Q: The target is a MarR family winged helix-turn-helix transcriptional regulator from Micrococcaceae. Its site is mostly helical, with adjoining strands and loops, and the binder is an antibody Fv, numbered sequentially along each chain.

Target: MATPQDRQLVDQWRGIQSTYFRTAAAIDRALESKFSIGLTEFEILDLVAESTDAACRMKQLGERTPMTQSAMSKVVDRLDKAGLISRQSCEDDRRSLFLELTDAGRALHREAAIEHRALLRENLGND

Starting Fv: VH: EVQLLESGGGLVQPGGSLRLSCAASGFDFKGNLLSWVRQAPGKGLEWVSAIFPGISFTYYADSVKGRFTISRDNSKNTLYLQMNSLRAEDTAVYYCAKDRYKSKDRYFWGQGTLVTVSS VL: DIVMTQSPDSLAVSLGERATINCKSSQSLEEDFKGINDLAWYQQKPGQPPKLLIYWASTRASGVPDRFSGSGSGTDFTLTISSLQAEDVAVYYCQQIYTLKKTFGQGTKVEIK

Structure prediction before any mutation:
């Protein structure tokens, strides 16, 4: 049987989950409506936009996101096809990918980030 | 060699419609953001519309939103601009342009096609 | 929309002298982290489409002579032609490439004095 302390921990965990899923759903809907990209695509764009390194960033990107390498590769492929990022393999390490935003990717990310941060303030700033 | 060739311009009465085409070659057409820019006679440049590759995202200047529709046919390497409810102020040379995709690519512009809207 | 304002509207300069064109944006065009300014300069000669001269405020496009240079950041930008040549007679436009709606300045006509 769960102790009173265990019940309190479960309630806290469920509160965290509720806040996350509500916030993520709100952002995903807004980004899809306004920019035809989802939250997952935006989060990858956001991480690439923050990157200061110039070479072979796929492994480093994977360390900064909870996504699997396979899931991240699929998102990167969709962004490449959409003309928002470009990728090419490194000559020195063929398992490493170099990622950069295109000019269009930077412009779309910049406008989408305004919406993203506004929704974060709305959903997380209530505390 | 990048080439962009606009066509379909002409004389049309106010309230009429016209469809512009831009035939493209020398680059990966379906992977590029494409746009229309216009220039009224003796005036400056005005961005009109653009279409993203690979997603269903298009966007327009306020002056043409609801009247103009940008589209592309990747099988024919052709960009289109459907212009409806034309007004005298839409009179301009219309340029097709490709946006820079990678840091090495450059913006390219076609030679333009003239649209004249008058009675 | 970001409004782009050029000055002067027209400019007459002697051959071999410096021409300076200013462009001001209604908001900053600077990236948050990399210091890139999302501004381009175009040259348009009579009867021709525009030709890209400068992108990212100061990077010269391929094939553009060294006498063309761009500078500035944030909201204030300058195109300089260090020694005006006869073939530089044209209208020059700045363009912000910061937002999806890539607006232009009104243009500056450069003539030989």

How do they meet?

A: Every structure and outcome here reflects a computational prediction, not a laboratory measurement. Heavy-chain CDR-H2 covers a nonpolar patch around target F35, L84 and L108, CDR-H3 reaches target D80 and D103, and light-chain loops surround target R110.

Q: Does heavy-chain K30N + light-chain D38L sacrifice binding strength?

A: No, predicted strength improves, and this mutant becomes the incumbent, the design that further changes build on. In CDR-L1, light-chain L38 trades a salt bridge with target R110 for packing against target R106, whose long side chain offers nonpolar surface. Heavy-chain N30 grazes target K81, where lysine had no steady partner. Light-chain E31 also loses its salt bridge to target R106. Neither change can be credited alone.

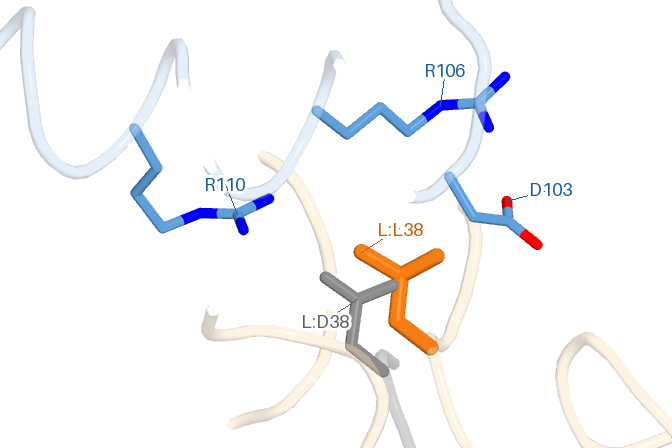
Light-chain D38L near target D103, R106 and R110, with the old side chain gray, the new one orange and target residues blue. The close-ups each come from a single predicted structure, whose polar contacts are dashed; a bond that most other predictions lack is treated as absent in the text.

Q: Does heavy-chain D99R + light-chain E31N bring about stronger binding than the incumbent's?

A: No, predicted binding weakens sharply. Heavy-chain D99 sits near the like-charged target D103, and light-chain E31 brushes target R110. Reversing the aspartate's charge looks attractive, but the mutant cannot be placed reliably, so its contacts offer no explanation.

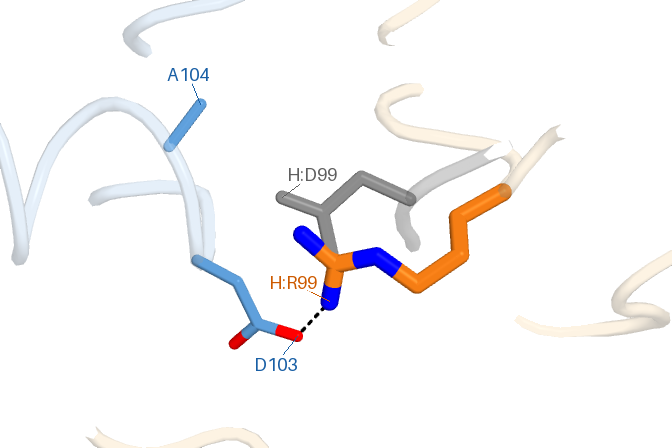
Heavy-chain D99R near target D103 and A104.

Q: Is heavy-chain P53H likely to harm binding?

A: Yes, it is predicted to be harmful. The CDR-H2 proline rests against target A82 and G83, whereas histidine only skims target K81 and A82. The compact, rigid proline probably fits this surface better.

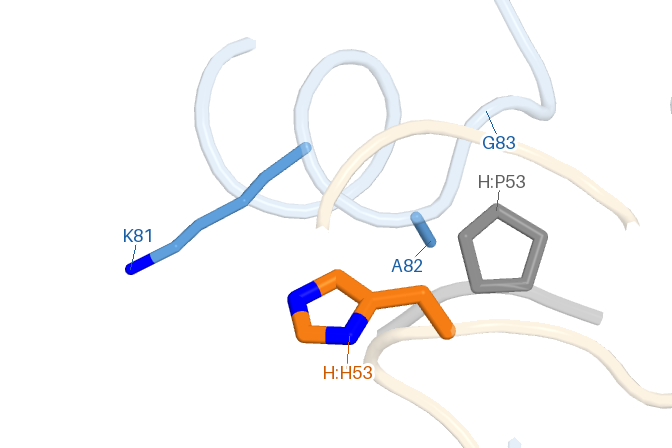
Heavy-chain P53H beside target K81, A82 and G83.

Q: Does heavy-chain R100Y + light-chain Y98D cost binding strength?

A: Yes, a great deal of predicted strength is lost. In the incumbent, heavy-chain R100 forms a salt bridge with target D103, while light-chain Y98 lies against target R110 and hydrogen-bonds to it. No dependable arrangement emerges for the mutant, and either loss could be responsible.

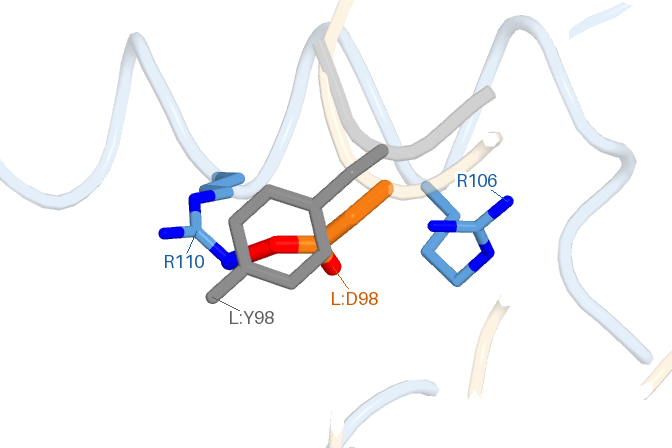
Light-chain Y98D with target R106 and R110.

Q: Does heavy-chain F57K + Y101F bind more strongly than the incumbent?

A: No, modelled binding weakens. Heavy-chain F57 packs against target K34, F35 and L108, while lysine offers just a hydrogen bond to the target K34 backbone. Removing the hydroxyl of heavy-chain Y101 ends its hydrogen bond to target D80, and the ring now only grazes target S86 and T102. Both losses may contribute.

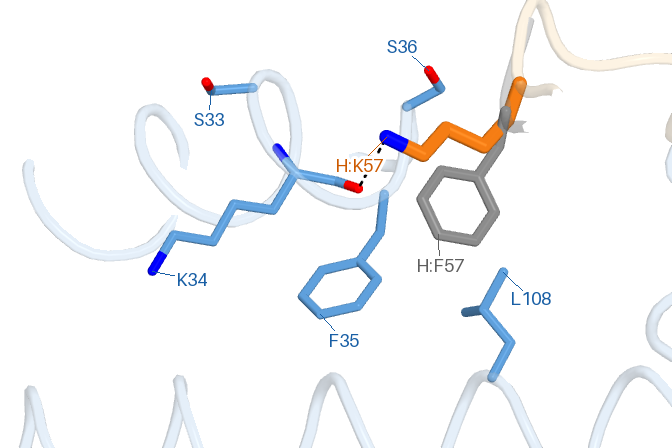
Heavy-chain F57K near target K34, F35 and L108.

Q: Is heavy-chain F57G likely to be harmful?

A: Yes, the prediction is for severe harm. Glycine leaves no side chain to cover target K34, F35 and L108, and the complex has no trustworthy predicted structure. Lost nonpolar contact and a floppier CDR-H2 are plausible causes.

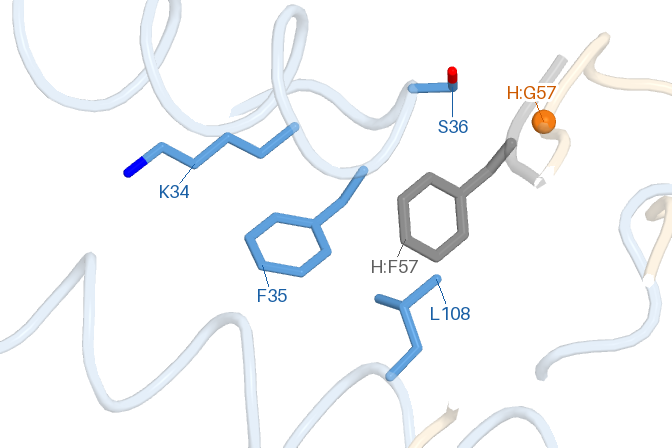
Heavy-chain F57G with target K34, F35 and L108.

Q: Does heavy-chain F52R + D99S sacrifice strength?

A: Yes, computed strength falls steeply. Heavy-chain F52 nestles against target L84, A104 and L108, and the mutant's placement is uncertain. Putting a charge in that nonpolar patch probably outweighs any relief from removing heavy-chain D99 near target D103, though the effects are not separated.

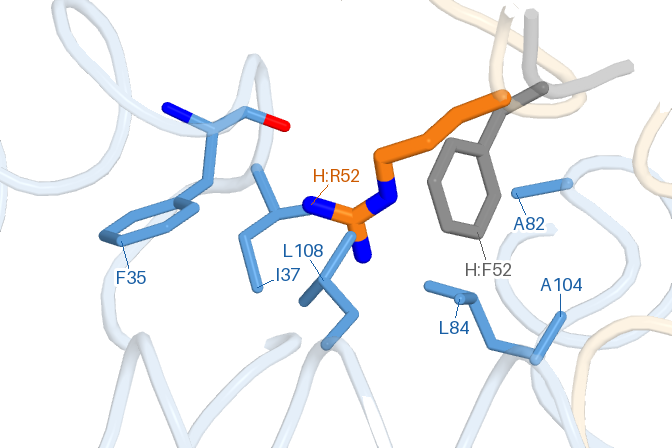
Heavy-chain F52R, overlaid on the incumbent's pose, among target L84, A104 and L108.

Q: Does heavy-chain G54S + light-chain Y98H bring about stronger binding?

A: No, binding is predicted to weaken. Heavy-chain S54 adds hydrogen bonds to the backbone of target K81 and A82, which glycine scarcely reaches. Light-chain H98 keeps packing and a hydrogen bond with target R110, but loses the backbone hydrogen bond. That loss may matter, or CDR-H2 may need glycine's flexibility.

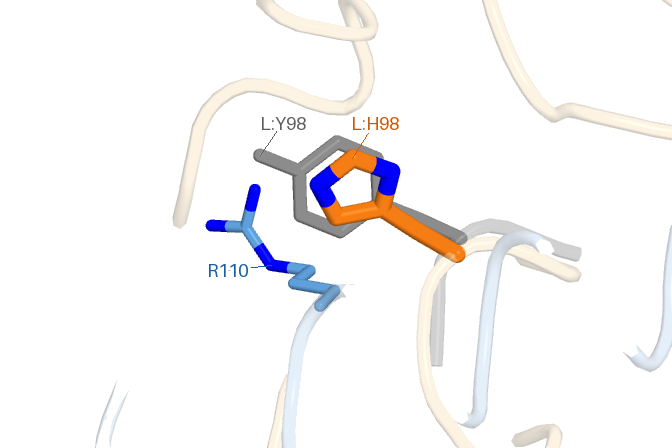
Light-chain Y98H beside target R110.

Q: Is heavy-chain I55R + D99H likely to hurt binding?

A: Yes, it is expected to hurt badly. Heavy-chain I55 lightly contacts target F35, S36, I37 and A82, a largely nonpolar surface that may suit arginine poorly. Histidine removes the negative charge near target D103, but with no reliable structure for the mutant, the cause stays open.

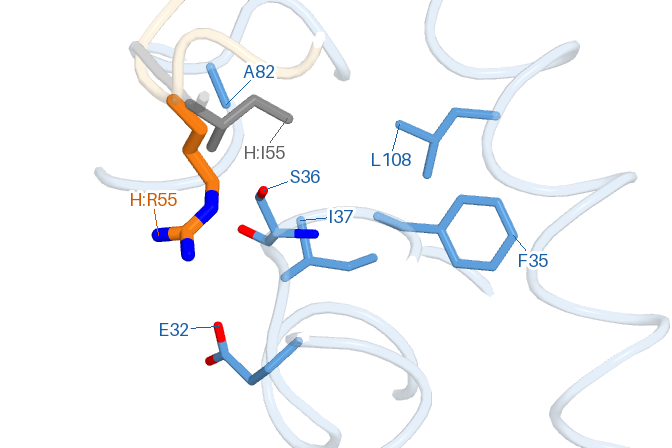
Heavy-chain I55R, overlaid on the incumbent's pose, near target F35, S36, I37 and A82.

Q: Does heavy-chain N30Y + light-chain F33I give up strength?

A: No, predicted strength is roughly preserved, and the incumbent stays. Heavy-chain Y30 grazes target K81 just as asparagine does. Light-chain I33 keeps the packing against target E50 but loses that against target A49. Both positions seem to have some latitude.

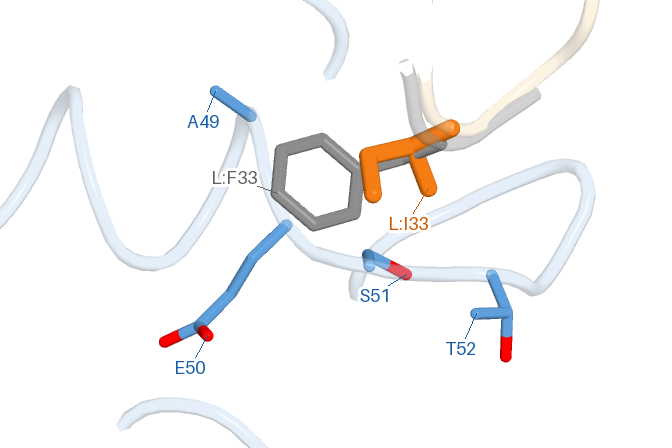
Light-chain F33I near target A49 and E50.

Q: Does heavy-chain F57L yield stronger binding than the incumbent's?

A: Yes, stronger binding is predicted, making this the new incumbent. Leucine packs against target F35 alone, giving up target K34 and L108, while light-chain L100 shifts from target E111 to A104. The contacts do not readily explain the gain, but a smaller nonpolar side chain may fit more comfortably while supplying cover that lysine and glycine lack.

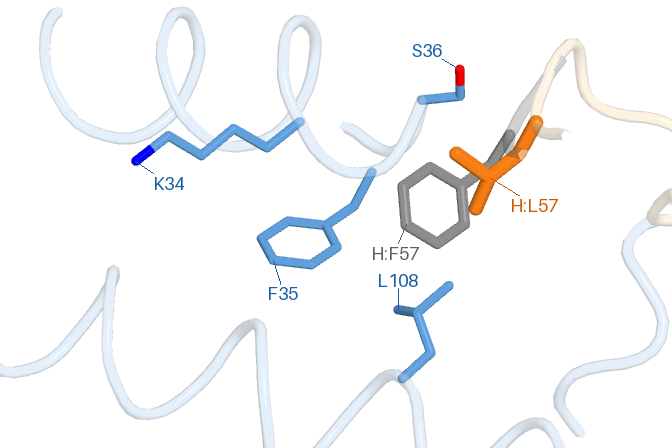
Heavy-chain F57L beside target K34, F35 and L108.

Q: Is heavy-chain Y59Q + light-chain Y98D likely to be harmful?

A: Yes, very harmful in the prediction. Light-chain D98 gains a salt bridge with target R110 and still packs there, but loses tyrosine's hydrogen bonds. Heavy-chain Q59 gives up faint contact with target F35 and E111. Every mutant replacing light-chain Y98 so far fares worse, suggesting that charge cannot substitute for this tyrosine, though each carries a second change.

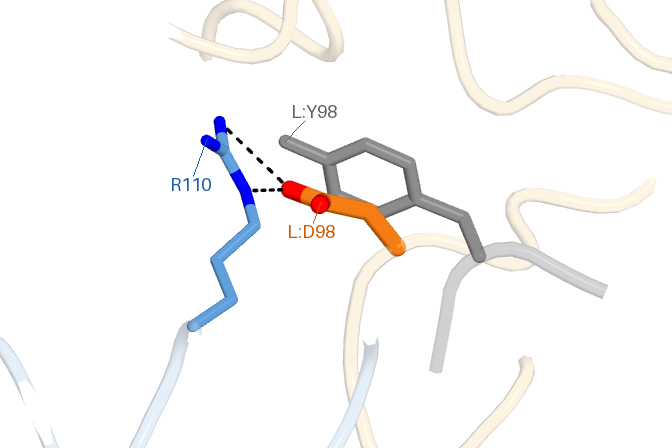
Light-chain Y98D beside target R110.

Q: Does heavy-chain S56E + Y101K sacrifice binding strength?

A: No, modelled strength improves, and both changes join the incumbent. Heavy-chain E56 keeps serine's backbone hydrogen bond to target S36. Where tyrosine hydrogen-bonds to target D80, heavy-chain K101 forms a salt bridge and bonds to its backbone. It also retains packing on target S86 and adds a backbone hydrogen bond there, while heavy-chain S103 loses its bond to target Q88. The new charge pair plausibly helps, but is not tested alone.

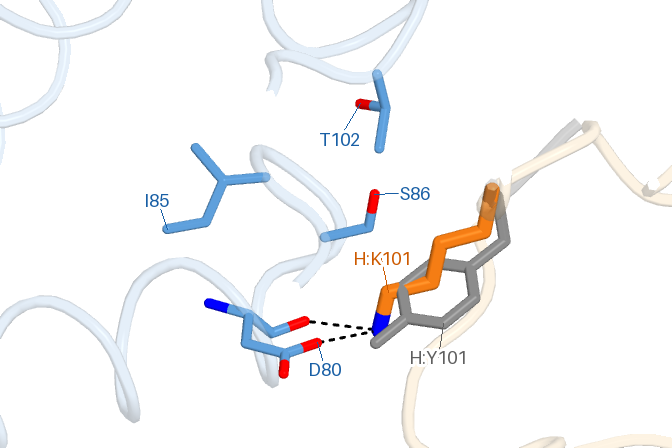
Heavy-chain Y101K near target D80 and S86.

Q: Does heavy-chain L33D + R100L bring about stronger binding?

A: No, computed binding weakens greatly. Heavy-chain L100 merely brushes target T102 and D103, losing arginine's salt bridge with the latter. Heavy-chain D33 grazes target A104 as leucine does, but brings a charge to a nonpolar spot. Either could explain the decline, and neighboring contacts with target G83 and S86 also loosen.

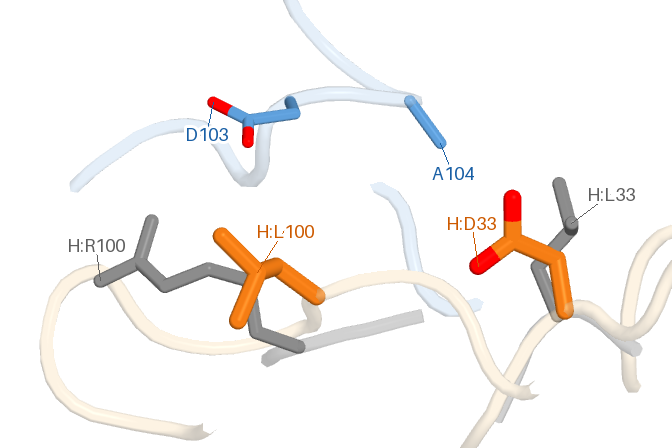
Heavy-chain L33D + R100L near target D103 and A104.

Q: Is heavy-chain S103T + K104N likely to harm binding?

A: No, it is predicted to be about neutral, so the incumbent stays. Heavy-chain T103 hydrogen-bonds to target Q88 and E100, which serine hardly reaches, and heavy-chain position 104 has no steady partner either way. The new bonds may simply replace bonds to water.

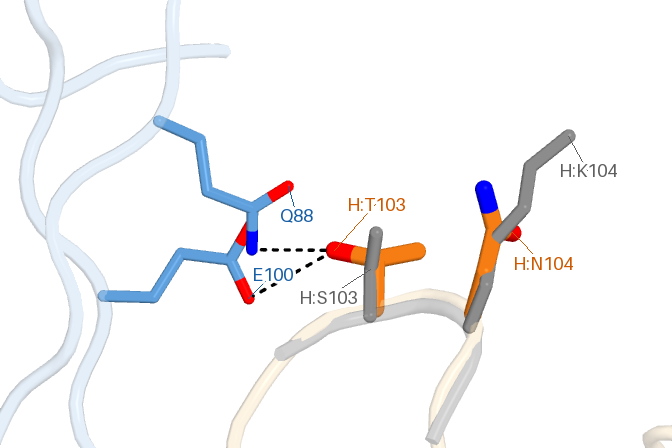
Heavy-chain S103T + K104N with target Q88 and E100.

Q: Which design comes out best?

A: The one carrying heavy-chain K30N + S56E + F57L + Y101K and light-chain D38L. It is predicted to bind far better than the start, with a confidently modelled interface.

Final Fv: VH: EVQLLESGGGLVQPGGSLRLSCAASGFDFNGNLLSWVRQAPGKGLEWVSAIFPGIELTYYADSVKGRFTISRDNSKNTLYLQMNSLRAEDTAVYYCAKDRKKSKDRYFWGQGTLVTVSS VL: DIVMTQSPDSLAVSLGERATINCKSSQSLEEDFKGINLLAWYQQKPGQPPKLLIYWASTRASGVPDRFSGSGSGTDFTLTISSLQAEDVAVYYCQQIYTLKKTFGQGTKVEIK

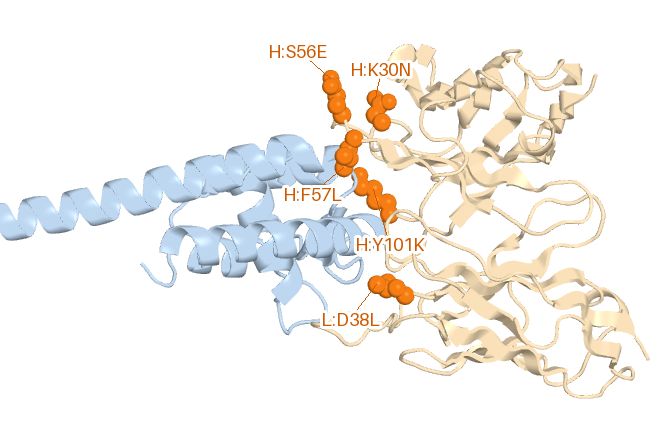
The final complex, with the target pale blue, the binder pale orange and side chains that differ from the start as orange spheres.

Q: What does this target want from a binder?

A: The predictions favor a nonpolar CDR-H2 face: heavy-chain F52 against target L84, A104 and L108, heavy-chain P53 and I55 around target A82, and heavy-chain L57 on target F35. They favor positive charges in CDR-H3, with heavy-chain R100 and K101 pairing with target D103 and D80. Light-chain Y98 supplies an aromatic ring and hydrogen bonds for target R110, while light-chain L38 and L100 offer nonpolar contact along the same helix.

They disfavor glycine at heavy-chain 57 and histidine at heavy-chain 53. Less certainly, since the changes come in pairs, they disfavor charges on the nonpolar patch and replacing heavy-chain D99, heavy-chain R100 or light-chain Y98. Extra hydrogen bonds alone do not ensure better predicted binding.